Interviewer: A phenylalanine sits on a helix of our target, a Flavobacteriaceae response regulator, beside the edge of a sheet. The target reads: MKMEKLKILLVDDDEDDRQFFADALDSLDMNTELVQLTDGEACLEYMNLYKNDGPNLLFLDLNMPIMNGFQCLERIRQQAEFNDVTIAIYSTSGAEKDIDETFNKGANIYLKKPASFQDLKNSLRQVIKTNWTYQKNDFSKENFLLKV

The starting minibinder, 67 residues long, reads: QSYKLVILDTSGTTLQTVTINVPGIRYPNFFVIIDDDDIDEEKIERIMKRLVKLFKKKIKKYLKKKQ

This is the structural model for those sequences.
Amino acid sequence: MKMEKLKILLVDDDEDDRQFFADALDSLDMNTELVQLTDGEACLEYMNLYKNDGPNLLFLDLNMPIMNGFQCLERIRQQAEFNDVTIAIYSTSGAEKDIDETFNKGANIYLKKPASFQDLKNSLRQVIKTNWTYQKNDFSKENFLLKV
Amino acid sequence: QSYKLVILDTSGTTLQTVTINVPGIRYPNFFVIIDDDDIDEEKIERIMKRLVKLFKKKIKKYLKKKQ
Repeated sequence: MKMEKLKILLVDDDEDDRQFFADALDSLDMNTELVQLTDGEACLEYMNLYKNDGPNLLFLDLNMPIMNGFQCLERIRQQAEFNDVTIAIYSTSGAEKDIDETFNKGANIYLKKPASFQDLKNSLRQVIKTNWTYQKNDFSKENFLLKV
Repeated sequence: QSYKLVILDTSGTTLQTVTINVPGIRYPNFFVIIDDDDIDEEKIERIMKRLVKLFKKKIKKYLKKKQ
């Protein structure tokens, strides 16, 4: 297959936010596959079940029941087989402490949830563009170990 | 090899970037995308300054571990 299909995982407990995201992603007319999950524990279960065919890009909400986004991020980055997964925090929070904590835990992108559909489309395009560039670069797992 | 900390608006306009060169080490860049209504030069500067400090701590910890 000459065209790469970008596998995207969205982990967010808010049904309206998931639908808003899905609609925006569909409108981009990009070659993507979207899997939607509702909490961090479901995220980990999915990723472990599909280790050999897992997501390239994960959008991760912070405020979720059962296992929140901070916990989920930390758990994912503790498993070396997932070091190549690009993780974009997707949160209503613009708090500086949340940006700092997620950076420390190994997030690649911090995206505050846009209120407008057009801003969401633009932001998704930017995140996907960044992920595409990241996948094309010569990136080693050793360099990724700068997460703590 | 250079490491970039980048703050963007939702349209992809770069609001601030800091490039940090750590010879012999490659690491993924970090991006913050800020809603247009939240753009505040003092806030952006504060975020970047904190991220640079945090990054330098990560580098120190990594290099110490490698020794």

How do they meet?

Designer: That residue, target Phe103, touches binder Phe30, Leu51, Leu54 and Phe55. A binder strand pairs with the target's backbone at Asn108 and Tyr110. All structures and outcomes here come from computation, not experiment.

Interviewer: Each variant builds on the incumbent, the best design so far. True or false: with binder Thr17 to Glu, variant and incumbent are predicted to bind about equally?

Designer: False; the variant is predicted to bind better and takes over. At this strand position, neither threonine nor glutamate keeps hold of the target. Binder Ile47 newly meets target Ile99, but the contacts leave the gain unexplained.

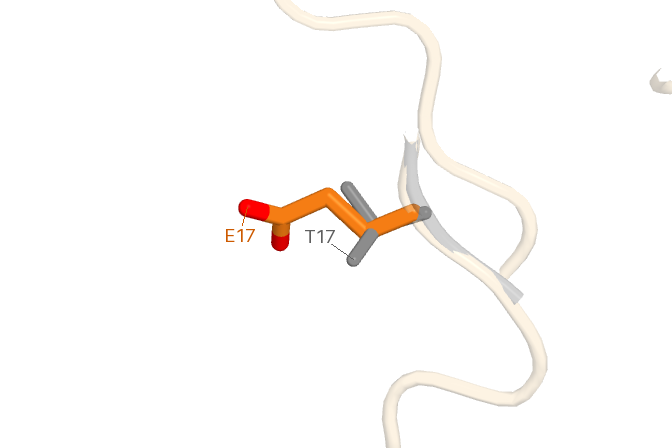
Binder Thr17 to Glu, with the old side chain gray and the new orange; target residues, blue in close-ups, are too distant to appear. In every panel, a dashed line is a polar contact in that particular model; the description keeps to bonds found in a majority of the models.

Interviewer: How would predicted binding shift with Ile33 to Trp and Leu51 to Val?

Designer: It would likely weaken. On the pairing strand, Trp33 keeps target Leu111 and adds Ile109, Gln126 and Val127, while helical Val51 still touches Phe103. But the binder repositions, and its Phe31 loses target Ile109. The bulky ring may crowd the strand, though the smaller valine could also contribute.

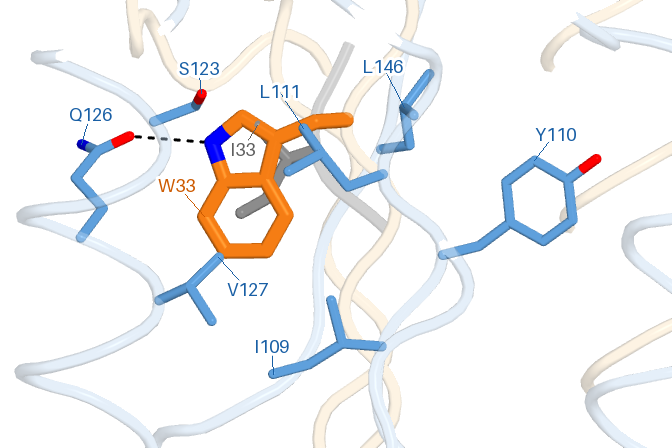
Binder Ile33 to Trp, with target Ile109, Leu111, Gln126 and Val127.

Interviewer: Is Asn29 to Ile predicted to be affinity-enhancing, affinity-reducing or neutral?

Designer: Strongly affinity-reducing, by prediction. Both residues only graze target Asn108, yet neighboring binder Phe30 loses target Ile99. Asparagine may allow a loop shape leading into the strand that branched isoleucine resists.

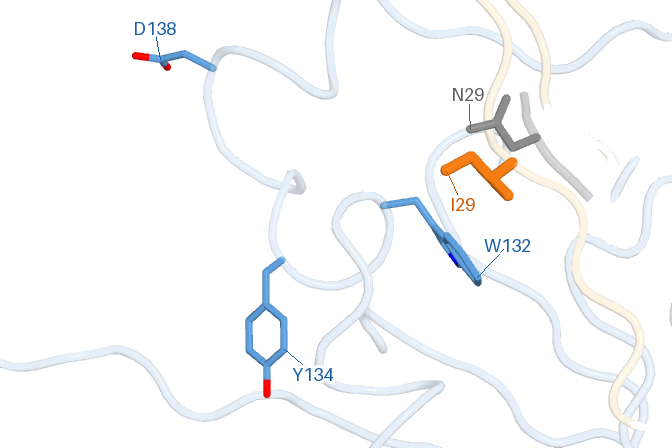
Binder Asn29 to Ile, with target Trp132, Tyr134 and Asp138.

Interviewer: Relative to the incumbent, would Tyr62 to Phe be expected to raise or lower binding?

Designer: Neither, most likely, so Tyr62 stays. This helix residue lies against target Leu145 and Leu146. Phenylalanine keeps only Leu145, while binder Phe31 gains target Tyr134. The hydroxyl appears dispensable.

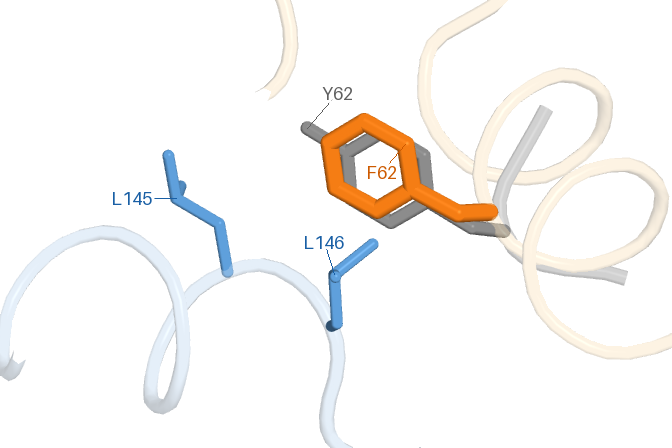
Binder Tyr62 to Phe, with target Leu145 and Leu146.

Interviewer: Can you tell me whether Leu51 to Tyr with Lys65 to Phe improves or worsens modelled binding?

Designer: Predicted binding worsens greatly, and the binder cannot be placed reliably. Leu51 rests against target Phe103, while Lys65, farther along the helix, brushes Val148. Tyrosine may be too large beside Phe103, but the mutations cannot be separated.

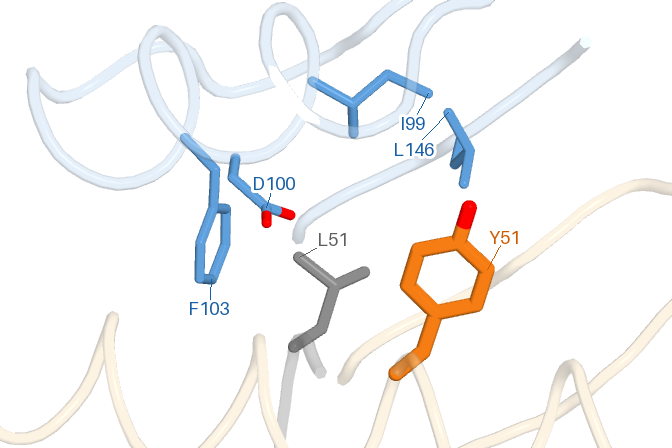
Binder Leu51 to Tyr, with target Ile99, Asp100 and Phe103.

Interviewer: True or false: Phe31 to Leu with Leu54 to Asn matches the incumbent?

Designer: False; predicted binding is far worse. Leu31 preserves the strand pairing and contacts with target Ile109 and Thr130. Asn54 still touches Phe103 and Asn104, and now hydrogen bonds to Asp100. Both mutations remove nonpolar surface, which that bond probably cannot repay.

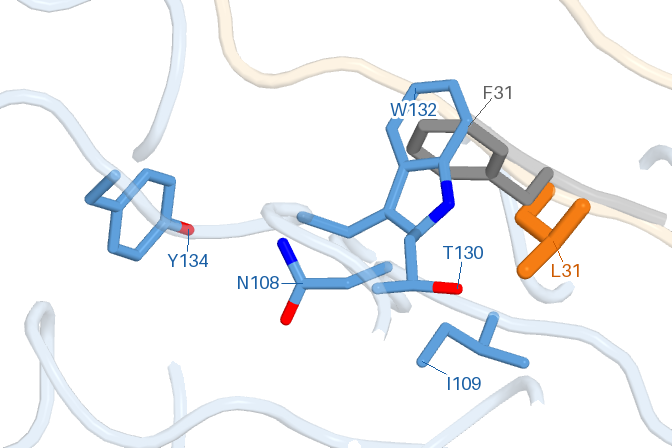
Binder Phe31 to Leu, with target Ile109, Thr130 and Tyr134.

Interviewer: How would computed binding respond to Ile25 to Thr and Pro28 to Asp?

Designer: It would probably weaken. In this binder loop, Thr25 loses a faint touch on target Leu146. Pro28 nestles against target Tyr134, Phe139 and Phe144; aspartate trades those for Lys136 and a hydrogen bond to Asn108. Binder Tyr27 and Tyr62 also lose Leu146. This patch seems to prefer nonpolar partners.

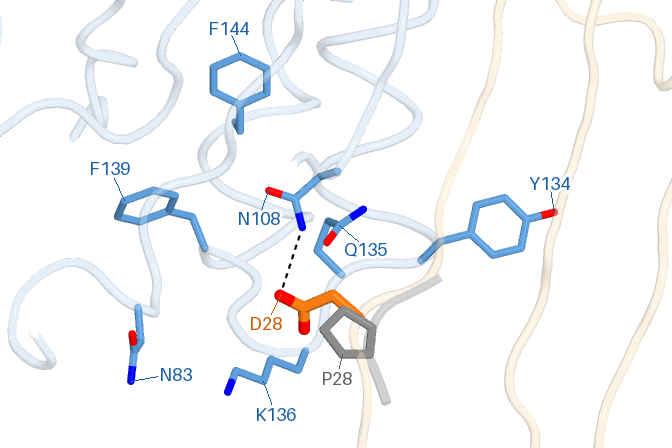
Binder Pro28 to Asp, with target Asn108, Tyr134, Lys136, Phe139 and Phe144.

Interviewer: How would you categorise Arg26 to Gln with Ile33 to Glu?

Designer: Sharply affinity-reducing in the prediction, with no dependable bound arrangement. The incumbent's Arg26 hydrogen bonds through its backbone to target Asn143, and its Ile33 covers Leu111. Burying a charge against leucine is a plausible cost, though losing arginine may matter too.

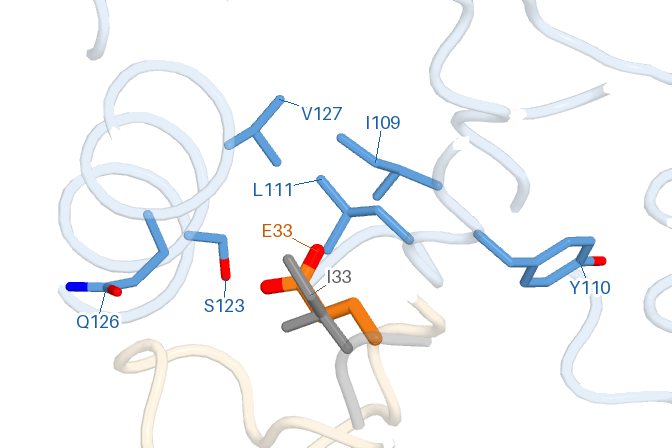
Binder Ile33 to Glu, overlaid on the incumbent's pose, with target Tyr110, Leu111 and Val127.

Interviewer: Would Ile59 to Leu be expected to raise or lower binding?

Designer: Neither, so Ile59 remains. Leucine gives up this helix position's contact with target Leu146, suggesting that particular contact contributes little.

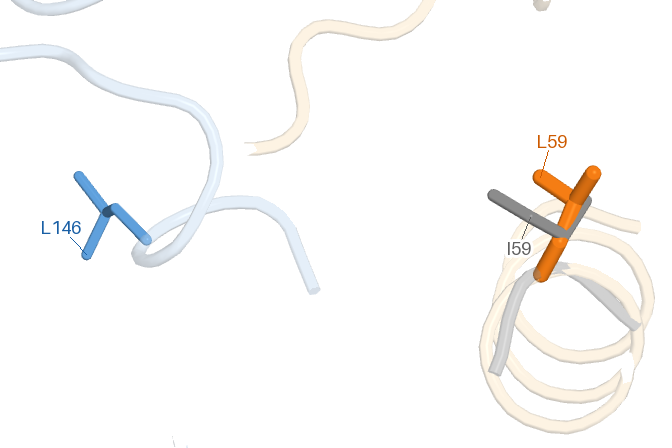
Binder Ile59 to Leu, with target Leu146.

Interviewer: Do Asp35 to Ser and Lys58 to Ala improve or worsen modelled binding?

Designer: They are predicted to worsen it. Serine removes a loop charge near the like-charged target Asp119, which should help. But alanine forfeits Lys58's contacts with target Phe103 and Asn104, including a hydrogen bond to the latter's backbone. That loss may outweigh any relief.

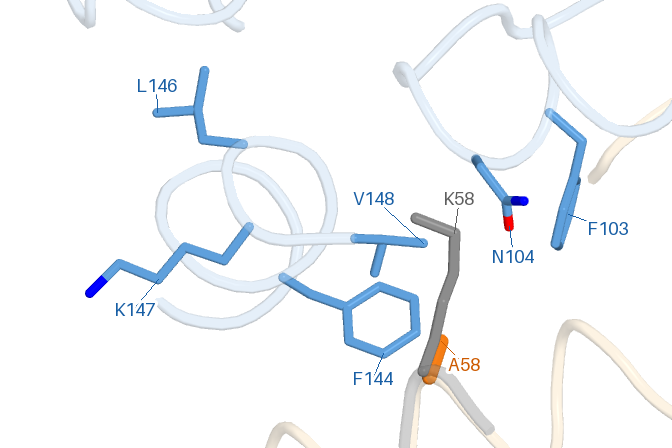
Binder Lys58 to Ala, with target Phe103 and Asn104.

Interviewer: The claim is that Tyr3 to Met with Leu5 to Ile is predicted to bind like the incumbent. True?

Designer: False; modelled binding improves, and both mutations carry forward. On the binder's first strand, Met3 reaches target Phe103, which tyrosine does not, while Ile5 drops leucine's light touch there. Binder Leu51 gains target Ile99, although Lys58 loses Phe103. Flexible methionine may fit better, but credit stays with the pair.

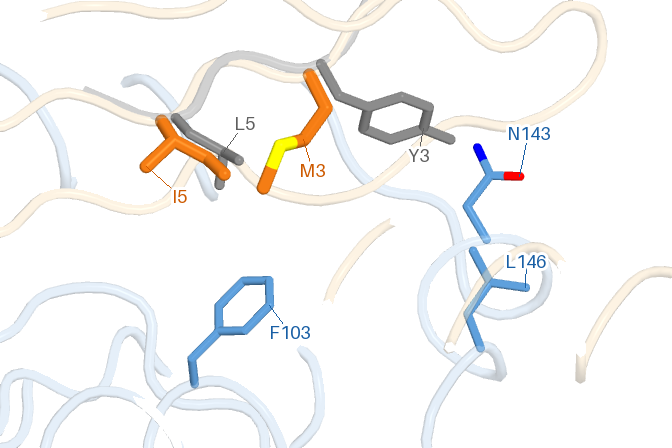
Binder Tyr3 to Met and Leu5 to Ile, with target Phe103, Asn143 and Leu146.

Interviewer: How would predicted binding shift with Thr10 to Ile and Thr14 to Val?

Designer: Probably very little, so the incumbent stands. Ile10 keeps touching target Asp119 but cannot make threonine's hydrogen bond. Position 14 stays clear of the target either way. That loop hydrogen bond seems to be worth little.

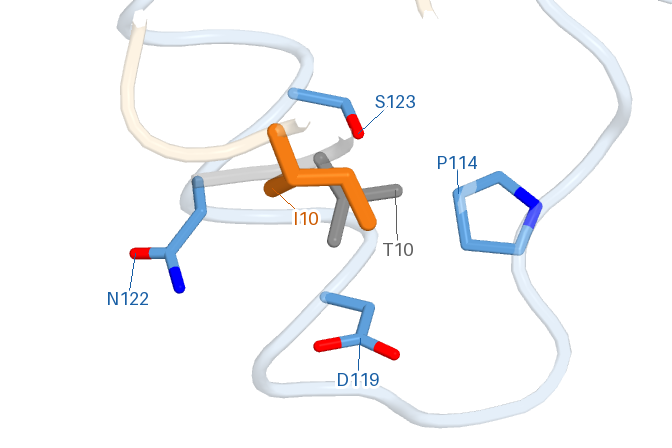
Binder Thr10 to Ile, with target Asp119, Asn122 and Ser123.

Interviewer: Which category fits Arg26 to Thr with Phe30 to Gln?

Designer: Affinity-reducing, by a large predicted margin. Thr26 loses the bond to target Asn143. Phe30 fills a site lined by target Ile99, Phe103, Ala107, Asn108 and Ile109, whereas glutamine merely skims Asn108. The binder shifts, its Phe31 moving onto Phe103 and unpairing from Tyr110. That suggests a lost hydrophobic anchor, though Arg26 changes too.

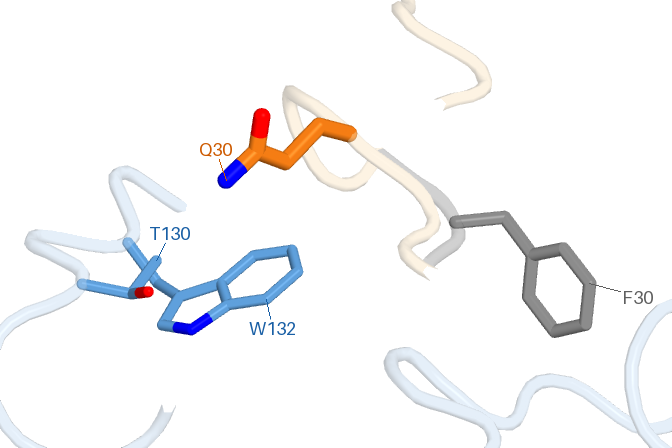
Binder Phe30 to Gln, the old binder overlaid on the new pose, with target Thr130 and Trp132.

Interviewer: Against the incumbent, would Val22 to Thr with Ile33 to Leu be expected to raise or lower binding?

Designer: Raise it, most likely, and this variant becomes the incumbent. Loop position 22 stays off the target. Leu33 keeps target Leu111 and the Tyr110 pairing, loses a backbone bond to Lys112, and adds Ser123. Leucine may fit more comfortably, but an indirect effect of Thr22 remains possible.

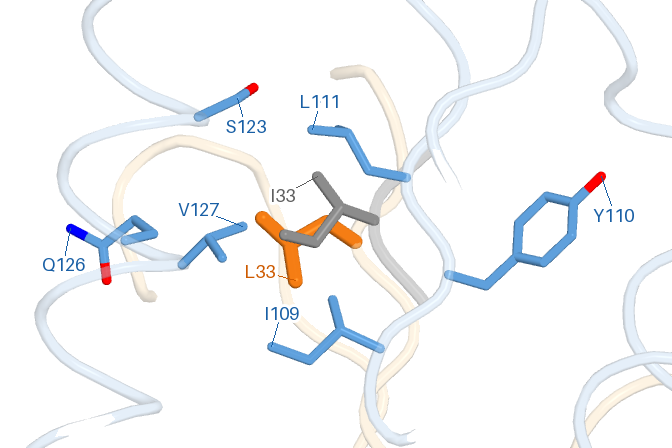
Binder Ile33 to Leu, with target Tyr110, Leu111 and Ser123.

Interviewer: Does Phe55 to Gln improve or worsen computed binding?

Designer: Worsens it, according to the prediction. Glutamine still reaches target Phe103 from the helix, but binder Ile25 and Tyr27 lose target Leu146, and Pro28 loses Phe139. The ring probably supports a hydrophobic cluster that holds this loop in place.

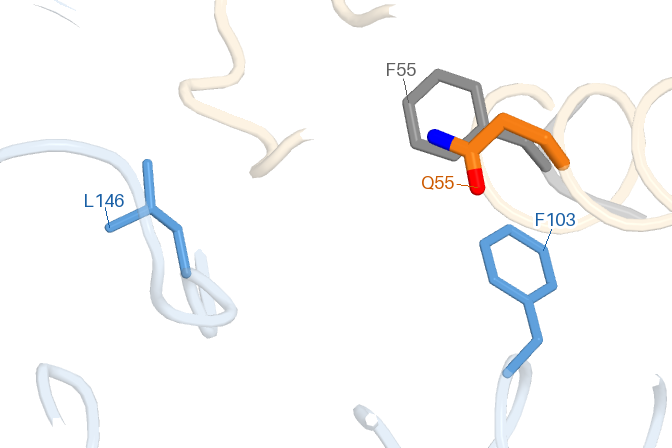
Binder Phe55 to Gln, with target Phe103 and Leu146.

Interviewer: True or false: Thr10 to Ile alone is expected to bind about as well as the incumbent?

Designer: True, by prediction, so threonine stays. In this incumbent it only skirts target Asn122, Ser123 and Gln126, while isoleucine touches Asp119. This polar rim seemingly offers little reward for a greasier side chain.

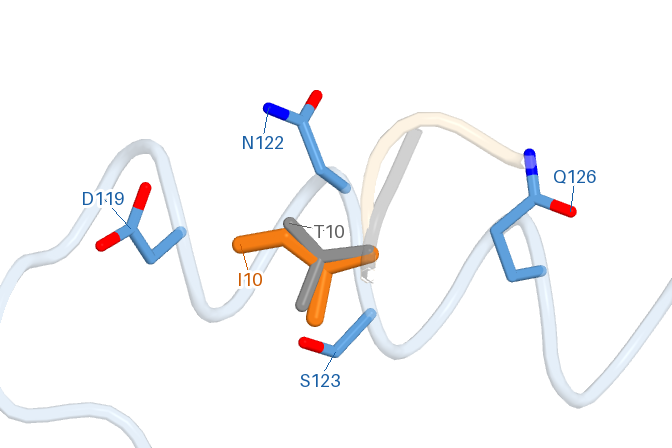
Binder Thr10 to Ile, with target Asp119, Asn122, Ser123 and Gln126.

Interviewer: And how would modelled binding shift with Tyr27 to Pro?

Designer: It would likely weaken, so Tyr27 is kept. From its loop, tyrosine spans target Phe103, Leu145 and Leu146; proline retains only Leu146. Binder Phe55 gains Leu146, apparently without making up for the missing ring.

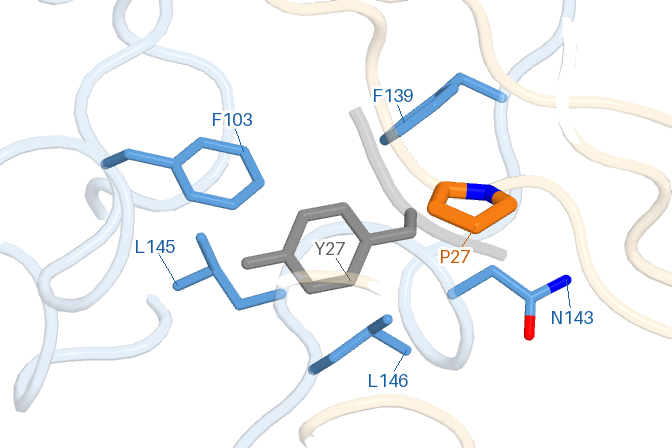
Binder Tyr27 to Pro, with target Phe103, Leu145 and Leu146.

Interviewer: Which design comes out best?

Designer: The one carrying Tyr3 to Met, Leu5 to Ile, Thr17 to Glu, Val22 to Thr and Ile33 to Leu. It is predicted to bind far better than the start, with a confidently modelled interface. It reads: QSMKIVILDTSGTTLQEVTINTPGIRYPNFFVLIDDDDIDEEKIERIMKRLVKLFKKKIKKYLKKKQ

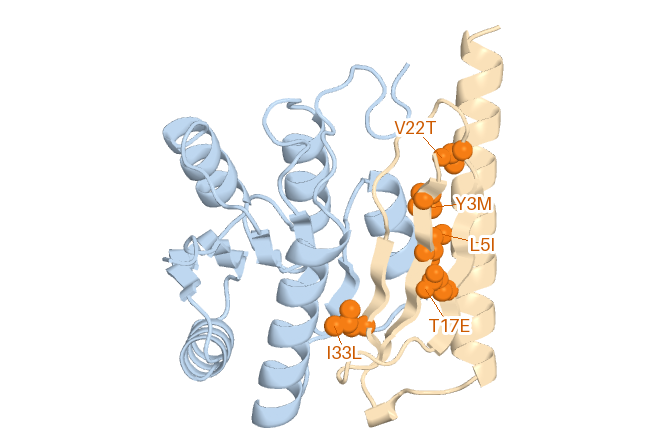
The final complex, target pale blue and binder pale orange, with side chains that differ from the start as orange spheres.

Interviewer: So what does this target want?

Designer: The predictions favor a strand paired with target Asn108 and Tyr110, carrying Phe30 and Phe31, with a medium-sized nonpolar residue at 33 against target Leu111. Around target Phe103 they favor binder Leu51, Leu54 and Phe55. Binder Tyr27 and Pro28 cover the target's hydrophobic tail, with Asn29 leading into the strand.

At the edges, binder Asp38, Arg46 and Arg50 form salt bridges to target Lys112, Glu96 and Asp100, though none is varied here, and binder Lys58 bonds to the backbone of target Asn104. Binder positions 10, 59 and 62 tolerate the substitutions tried.

The predictions discourage branched isoleucine at 29, proline at 27 and glutamine at 55. Less certainly, since the evidence comes from paired mutations, they also discourage polar replacements elsewhere in the hydrophobic patches and bulky rings at 33 or 51.